User: What surface does this binder cover, and what are the sequences?

Model: It covers a helical face of a TetR family transcriptional regulator from Lysinibacillus. The binder is a nanobody, numbered sequentially along its chain. All structures and binding changes here are computed predictions, not observations.

Target: MEASMKKKEEERKKQIMKAAFDAVSKLGYDNVTLQDIANHANVSKGVVHYYFTSKQNILLELLESTTNKIYSFEIKEIAKYETAIEKLHAYLNAVFVSPQDNKKFYRVYLDFLAQANGNEAYKKINLKFYENCWGIGQEIIKLGQHEGVFCQDMDSLASAKMMRAMIDGSLIQWLTDDLKEQHQYYKETCLNSILKLLKT

Starting nanobody: QVQLVETGGGLVQPGGSLRLSCTASGFSSTHRAMTWYRQAPGKQRELVAVILLNNDLTNYTDSVRGRFTISRDNTKNMVYLQMNSLKPEDTAVYYCNVFLSRSWGQGTQVTVSS

Co-folded model of the target and the binder:
Amino acid sequence: MEASMKKKEEERKKQIMKAAFDAVSKLGYDNVTLQDIANHANVSKGVVHYYFTSKQNILLELLESTTNKIYSFEIKEIAKYETAIEKLHAYLNAVFVSPQDNKKFYRVYLDFLAQANGNEAYKKINLKFYENCWGIGQEIIKLGQHEGVFCQDMDSLASAKMMRAMIDGSLIQWLTDDLKEQHQYYKETCLNSILKLLKT
Amino acid sequence: QVQLVETGGGLVQPGGSLRLSCTASGFSSTHRAMTWYRQAPGKQRELVAVILLNNDLTNYTDSVRGRFTISRDNTKNMVYLQMNSLKPEDTAVYYCNVFLSRSWGQGTQVTVSS
């Protein structure tokens, strides 16, 4: 009974967090209310308050959950392939997943970064997300150095940080450009630039 | 150096279940995930399941989602694959590994046949 109640509680929190993600993506963090989240989840505001103490608490848990899911998905996609070049392509494809999903994520993530200024809990979650992304990149780069396809003199961690910066910068610029046909262009341009960085 | 030992394979009828085990040694804090792969005769090795070592979050390929469950013992460097509702197309040698390791174990044979 207690295990079954805990599983139902986790499913209800997941439902509310998904609704919060959709609401923030559509309305923006500053404009969304707990009532908006409750409406998106098809639950009462009282139910939302049962699981979360505040809008900030929802966003904190949402971002931790979302970034962990992204990391898990990236690892799964990369794990499908054997060579460093194939893994790099898989990594870029996993991050540039689709115009629709990237639009929703980056709208929410930019709001998160704005809220993280001056809040240590948000800063810690964001740093953990970056450290995970840098770690994936560093391991792909090290594999390519071992295979002889990437530059041996290159600092793999510094290059992984620059690779992630290029990816995020490309998707942020694409977000304001918001045309479906241009998403593929940003991905291909970003990938080509990363390859030039790693091969010199 | 990571060393991997897979056990628990065998012959099972369609619809049956098996539980695979993997013991990893030489494991370090830099490893990010443990994985299961499989390789049918004449085919490329393919990913089956992933478990993250920092939070036990799991992921699966579409062909096994809902039927297979990856898990691990947090107190040991052991990972498991619970395989339910087995089909003939699940017949393969199963390998565990750690994310981005270049070393492989001998694997364990799973055969699903009437």
């Amino acid at each position: 009974m207690e295990a079954s109640m805990k599983k139902k509680e986790e499913e209800r929190k997941k439902q509310i967090m998904k609704a919060a993600f959709d609401a923030v993506s559509k309305l923006g963090y500053d404009n969304v209310t707990l009532q908006d989240i409750a409406n998106h989840a098809n639950v009462s505001k009282g139910v939302v308050h049962y699981y979360f103490t505040s809008k900030q608490n929802i966003l904190l848990e949402l971002l931790e959950s979302t970034t962990n899911k992204i990391y898990s998905f990236e690892i799964k996609e990369i794990a499908k392939y054997e060579t460093a070049i194939e893994k790099l392509h898989a990594y870029l494809n996993a991050v540039f997943v689709s115009p629709q999903d990237n639009k929703k994520f980056y709208r929410v993530y930019l709001d998160f970064l704005a809220q993280a200024n001056g809040n240590e809990a948000y800063k810690k979650i964001n740093l953990k997300f970056y450290e995970n992304c840098w770690g994936i990149g560093q391991e792909i780069i090290k594999l390519g150095q071992h295979e002889g396809v990437f530059c041996q003199d290159m600092d793999s961690l510094a290059s992984a940080k620059m690779m992630r910066a290029m990816i995020d910068g490309s998707l942020i610029q694409w977000l304001t450009d918001d045309l479906k046909e241009q998403h593929q262009y940003y991905k291909e341009t970003c990938l080509n630039s990363i390859l030039k960085l790693l091969k010199t | 150096q990571v060393q991997l030992v897979e056990t628990g394979g065998g012959l099972v009828q369609p619809g049956g279940s098996l539980r695979l085990s993997c013991t990893a040694s030489g494991f370090s804090s830099t490893h990010r995930a443990m994985t299961w792969y499989r390789q049918a005769p004449g085919k490329q090795r393919e990913l089956v399941a992933v478990i993250l070592l920092n939070n036990d979050l799991t992921n699966y390929t579409d062909s096994v989602r809902g039927r297979f469950t990856i898990s691990r013992d947090n107190t040991k460097n052991m990972v498991y694959l619970q395989m339910n509702s087995l089909k003939p197309e699940d017949t393969a040698v199963y390998y565990c590994n750690v994310f981005l390791s270049r070393s492989w174990g001998q694997g364990t044979q799973v055969t699903v046949s009437s």

User: Is there any binding penalty from p.Arg32Lys with p.Asn54Tyr?

Model: Yes, a predicted penalty. In CDR1, Arg32 hydrogen-bonds to target Tyr71 and rests on Gly135, whereas lysine only grazes Tyr71 and Ile75. In CDR2, the new tyrosine adds hydrogen bonds to target Asn68 and Asn132, yet the pair loses overall.

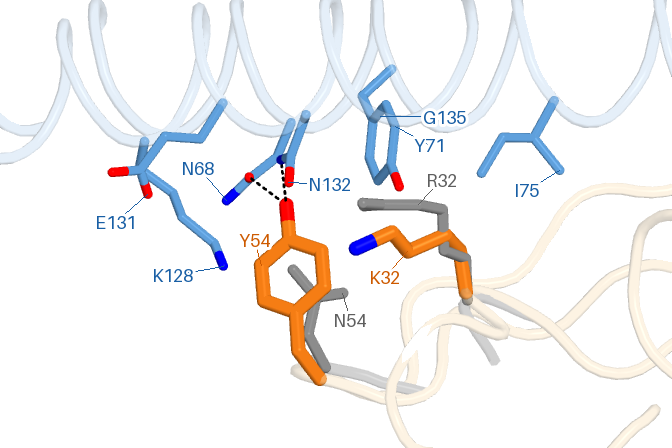
Replacements p.Arg32Lys and p.Asn54Tyr near target Tyr71 and Asn132, with old side chains gray, new ones orange and target residues blue. Here and below, any dashes link polar atoms that lie close in one sampled model; the description keeps to bonds found in a majority of the models.

User: Does the candidate with p.Asn55Leu and p.Arg102His retain less affinity than the best design so far?

Model: No, it is predicted to retain about the same. Leu55 in CDR2 lies against target Asn68 and Tyr71, while His102 in CDR3 gives up arginine's Leu143 contact and hydrogen bond to His146. Binder Arg45 gains a salt bridge with target Glu82. These may cancel, and the starting design stays.

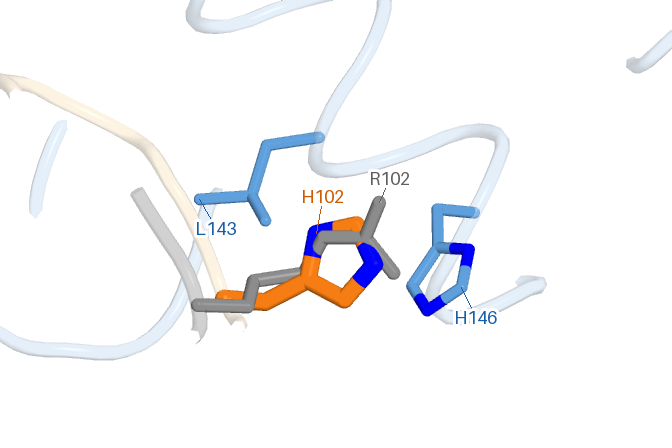
Replacement p.Arg102His beside target Leu143 and His146.

User: Is p.Arg32Asn with p.Val50Asn harmful or helpful?

Model: Very harmful, the prediction suggests, and no reliable complex emerges. Asparagine may be too short to copy arginine's bond to target Tyr71, or too polar to replace CDR2's Val50 against Lys76.

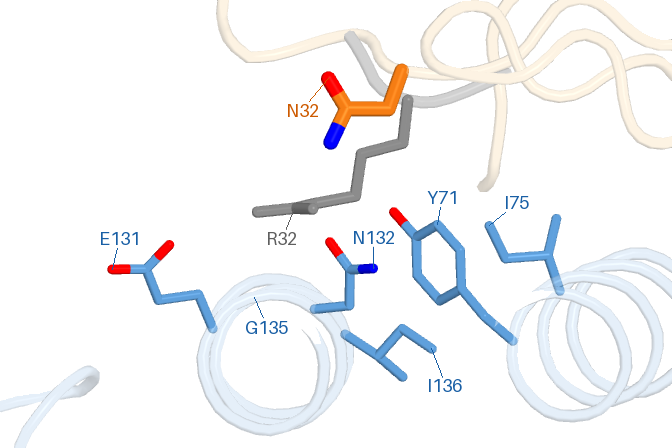
Replacement p.Arg32Asn, laid onto the earlier pose, near target Tyr71 and Gly135.

User: Is binding worse or better with p.Asn59Gly?

Model: Much worse, as modelled. Asn59 in CDR2 hydrogen-bonds to target Ser72 and leans on Lys76. Glycine, lacking a side chain, drops the bond and hardly reaches Lys76, and binder Leu57 loses Ser72 too.

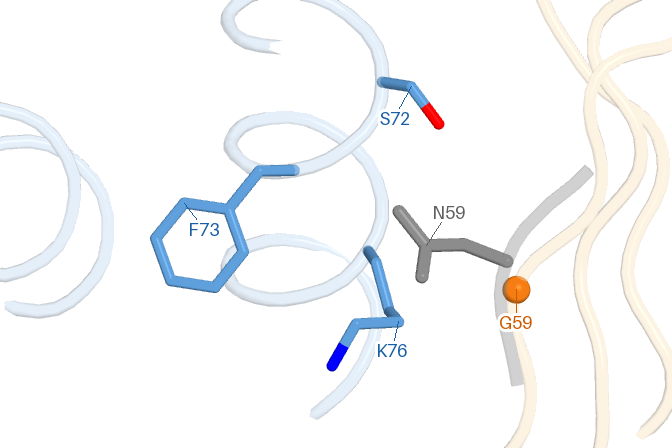
Replacement p.Asn59Gly beside target Ser72 and Lys76.

User: Could p.Leu52Trp with p.Arg102Gln boost affinity?

Model: No, it is expected to reduce binding sharply, with no dependable pose. Leu52 in CDR2 nestles among target Tyr71, Ser72 and Ile75, where tryptophan may be too bulky, though the loss of Arg102 could also contribute.

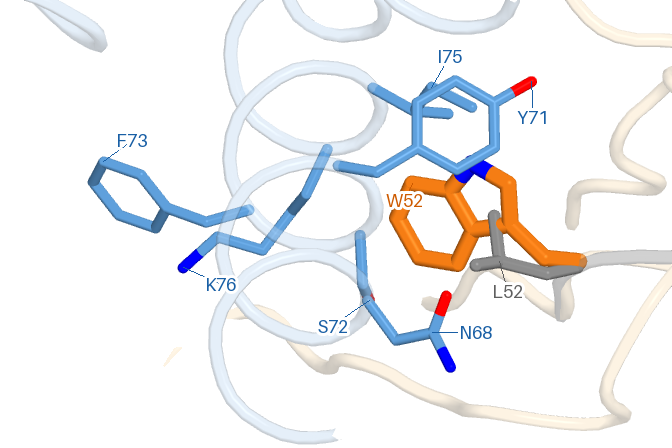
Replacement p.Leu52Trp, laid onto the earlier pose, near target Tyr71, Ser72 and Ile75.

User: Does p.Phe99Leu carry a binding penalty?

Model: Yes, a computed one. Both side chains at this CDR3 position touch target Ile75, Ile78 and Ala79, so the contacts don't explain it. The ring may cover this nonpolar patch more fully in this design.

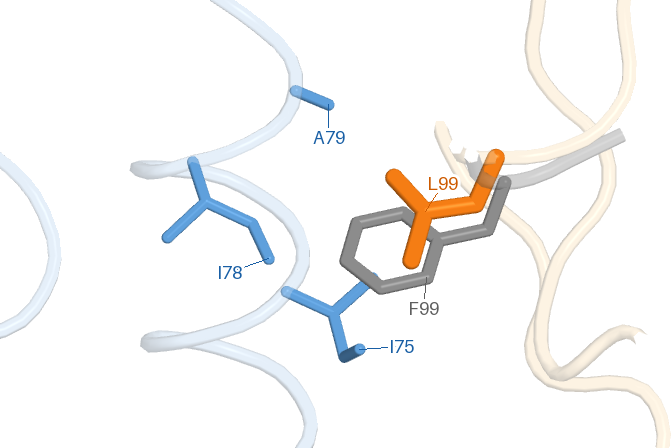
Replacement p.Phe99Leu against target Ile75, Ile78 and Ala79.

User: Does the p.Leu52Asn candidate retain less affinity?

Model: Yes, far less is predicted, and its placement is uncertain. Asparagine is close to leucine in size, so the likely trouble is a polar amide against target Tyr71 and Ile75.

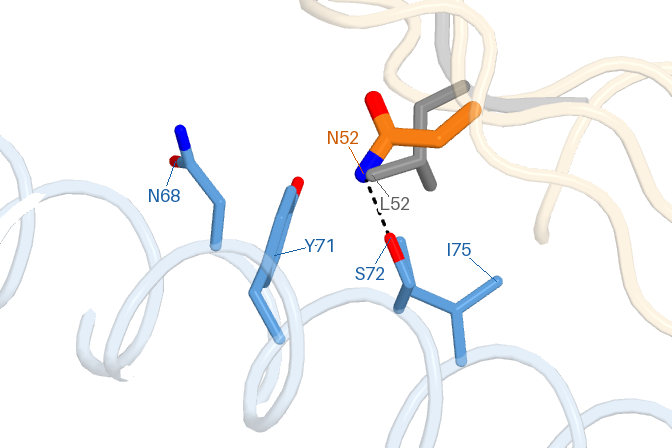
Replacement p.Leu52Asn near target Tyr71 and Ile75.

User: Do p.Arg32Thr and p.Val50Ile together harm or help?

Model: They harm considerably, by prediction. Thr32 keeps the bond to target Tyr71 but leaves Gly135. Ile50 adds target Ile75 to its Lys76 contact, while framework Leu47 loses target Lys80. Either replacement could be responsible.

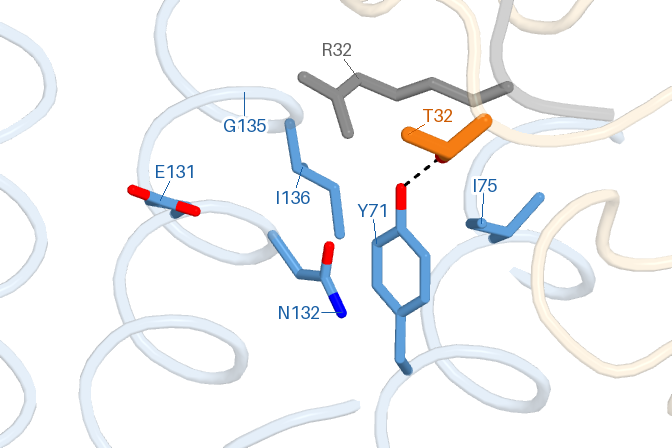
Replacement p.Arg32Thr near target Tyr71 and Gly135.

User: Is binding worse or better with p.Leu100Tyr?

Model: Worse, as computed. In CDR3, tyrosine keeps leucine's contacts with target Lys87 and Glu139, reaches Ile140 and hydrogen-bonds to the Ile136 backbone. The Arg45 salt bridge also appears, but binder Arg32 loses its bond to target Tyr71. Accommodating the hydroxyl may shift the binder.

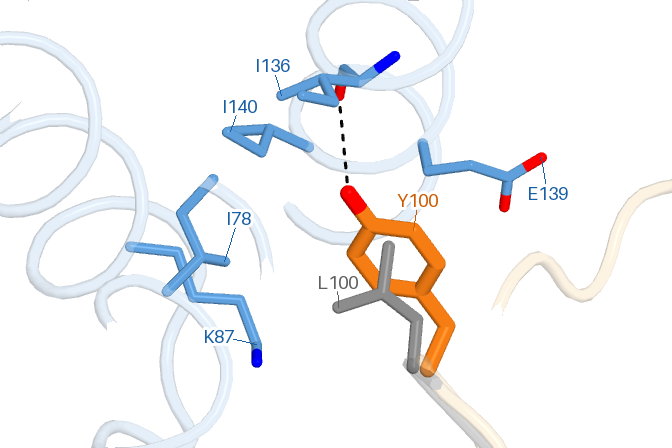
Replacement p.Leu100Tyr among target Lys87, Ile136, Glu139 and Ile140.

User: Could p.Asn59Ser strengthen binding?

Model: No, predicted binding stays about level, so the starting design remains. Serine loses the bond to target Ser72 but still rests on Lys76. Set beside glycine, this suggests that the Lys76 contact, or simply having a side chain, matters more than the bond.

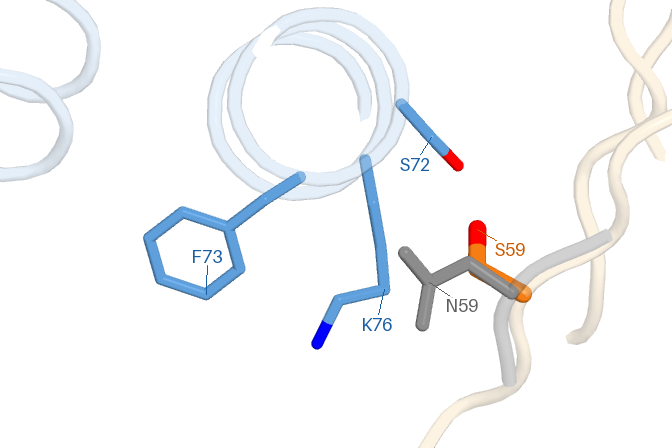
Replacement p.Asn59Ser beside target Ser72 and Lys76.

User: Any penalty from p.Val50Trp?

Model: Yes, a large predicted penalty. Tryptophan spreads from target Lys76 onto Ser72 and Ile75, and hydrogen bonds form elsewhere. However, binder Arg32 loses Tyr71 and Gly135, and framework Tyr37 loses its bond to the target's Ala79 backbone. The big ring probably pushes the binder out of position.

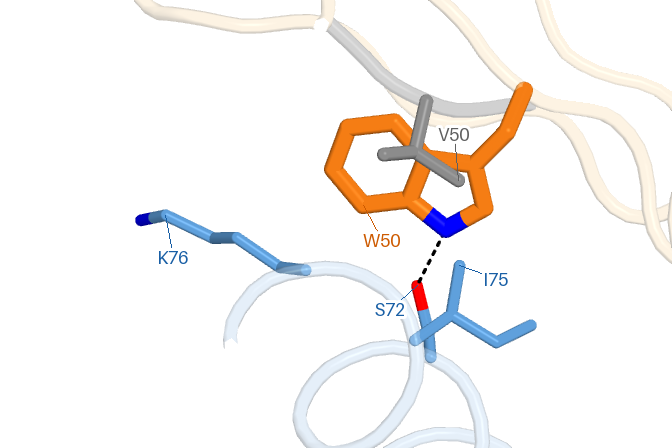
Replacement p.Val50Trp against target Ser72, Ile75 and Lys76.

User: Does the p.Leu52His candidate hold less affinity?

Model: Yes, much less is expected, and no credible pose results. A polar ring seems to suit the spot by target Tyr71 and Ile75 as poorly as an amide does.

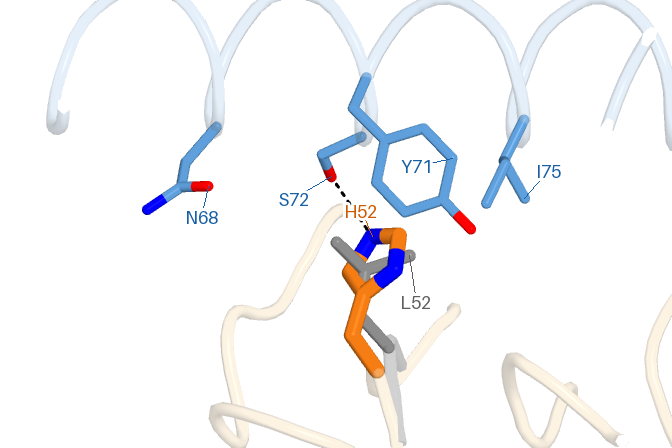
Replacement p.Leu52His near target Tyr71, Ser72 and Ile75.

User: Is p.Phe99Val with p.Arg102Ala harmful or helpful?

Model: Severely harmful in the prediction, which cannot settle on a complex. Both shorten CDR3 side chains, plausibly uncovering target Ile75 and Ile78 in one place and Leu143 and His146 in the other.

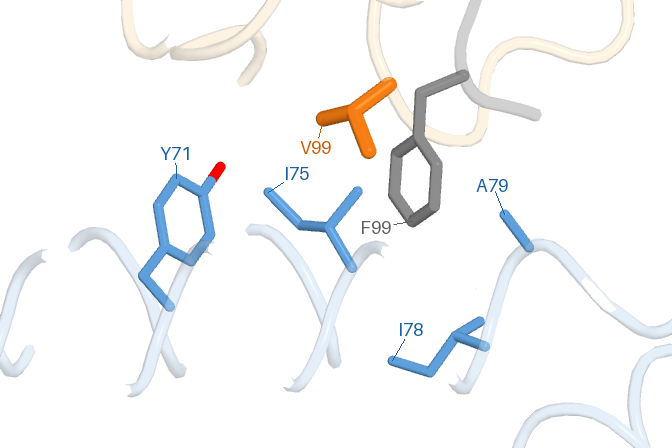
Replacement p.Phe99Val near target Ile75, Ile78 and Ala79.

User: Is binding worse or better with p.Arg32His and p.Leu100Phe?

Model: Better, as modelled, and both carry forward into the new best design so far. His32 keeps the bond to target Tyr71 and the Gly135 contact, while also fitting against Tyr71, Ile75 and Ile136. Phe100 extends leucine's reach to target Ile140 and Leu143, without tyrosine's hydroxyl. Broader nonpolar contact may explain the gain, but neither replacement can be credited alone.

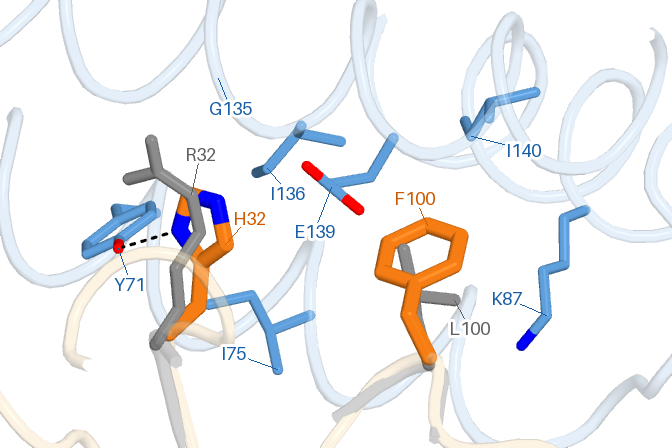
Replacements p.Arg32His and p.Leu100Phe near target Tyr71, Ile75, Ile136 and Ile140.

User: Could p.Leu57Phe boost affinity?

Model: No, it is predicted to reduce binding. This CDR2 ring adds target Lys69 to leucine's Asn68 and Ser72, and other contacts form, while binder Leu47 loses target Lys80. The contacts offer no clear explanation.

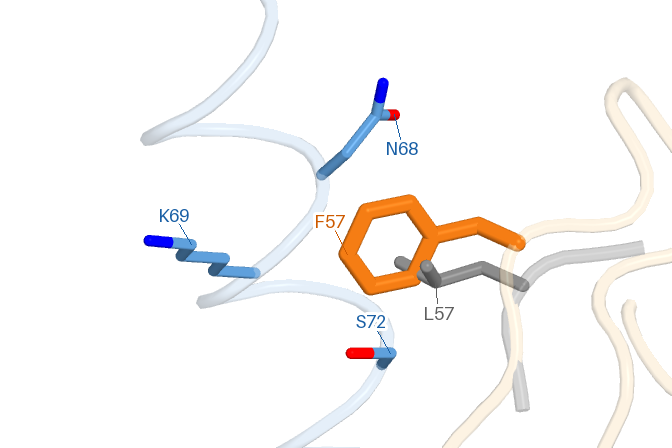
Replacement p.Leu57Phe against target Asn68, Lys69 and Ser72.

User: Is there a penalty from p.Leu52Val?

Model: None; it is a predicted bonus, and joins His32 and Phe100 in the best design so far. Valine still touches target Tyr71, Ser72 and Ile75. Binder Ala33 now meets Ile75, Leu57 reaches Lys69, and Asn54 hydrogen-bonds to target Asn132. A smaller, still nonpolar side chain may let the loops settle closer.

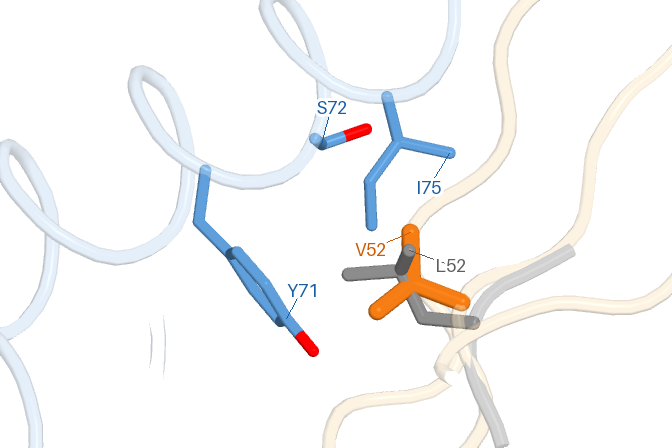
Replacement p.Leu52Val against target Tyr71, Ser72 and Ile75.

User: Does the p.Asn54Leu candidate retain less affinity?

Model: Yes, far less by computation. Leucine touches target Tyr71 but cannot hydrogen-bond to Asn132. Binder Ala33 also loses Ile75, and Phe100 loses Ile78, so the polar link may help seat this design.

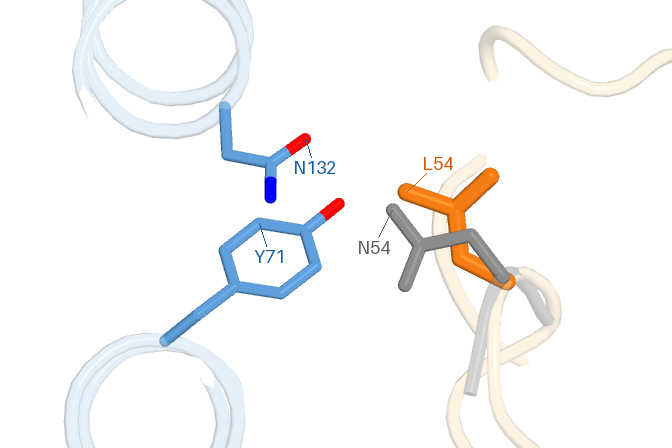
Replacement p.Asn54Leu near target Tyr71 and Asn132.

User: Is p.His32Arg with p.Phe99Leu harmful or helpful?

Model: Neither, the prediction suggests, so neither is kept. Arg32 bonds to target Tyr71 without histidine's close fit against it, and Leu99 touches the same residues as phenylalanine. Binder Arg102 regains Leu143 and its His146 bond, while Phe100 loses Leu143. Since p.Phe99Leu alone fares worse in the starting design, its effect seems to depend on its surroundings.

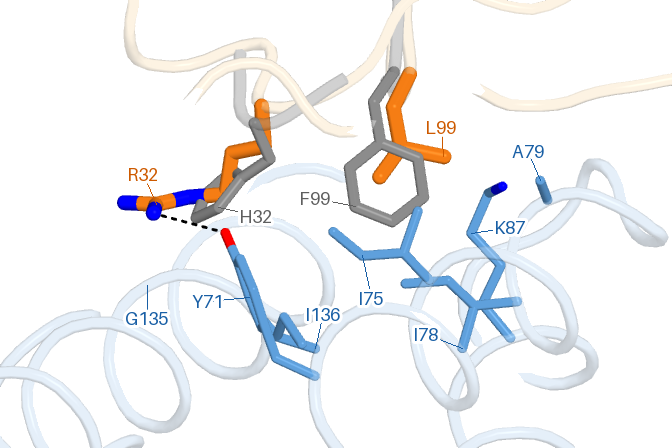
Replacements p.His32Arg and p.Phe99Leu near target Tyr71, Ile75, Ile78 and Ala79.

User: Which design comes out best overall?

Model: The one with p.Arg32His, p.Leu52Val and p.Leu100Phe, which has a confidently modelled interface and is predicted to bind better than the start.

Final nanobody: QVQLVETGGGLVQPGGSLRLSCTASGFSSTHHAMTWYRQAPGKQRELVAVIVLNNDLTNYTDSVRGRFTISRDNTKNMVYLQMNSLKPEDTAVYYCNVFFSRSWGQGTQVTVSS

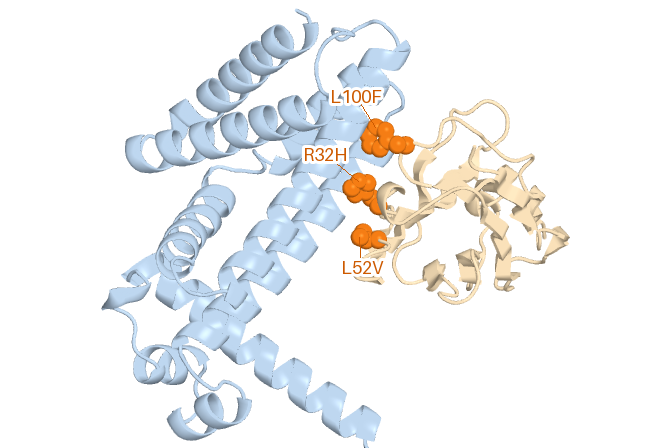
The final complex, with the target pale blue, the binder pale orange and side chains that differ from the start as orange spheres.

User: What does this target want from a binder?

Model: The predictions favor a close, largely nonpolar fit around target Tyr71, Ile75 and Ile78. On the binder, that means a compact aliphatic residue at 52, valine at 50, and phenylalanine at 99, though leucine can serve there in some settings. They favor histidine at 32, bonding to target Tyr71, paired with phenylalanine at 100, reaching target Ile140 and Leu143. Around this core, they favor Asn54 bonding to target Asn132, and asparagine or serine at 59 against target Lys76.

They disfavor polar residues at binder position 52, tryptophan at 50, leucine at 54, phenylalanine at 57, glycine at 59 and tyrosine at 100. Extra local contacts often come with a worse prediction when established ones are lost elsewhere.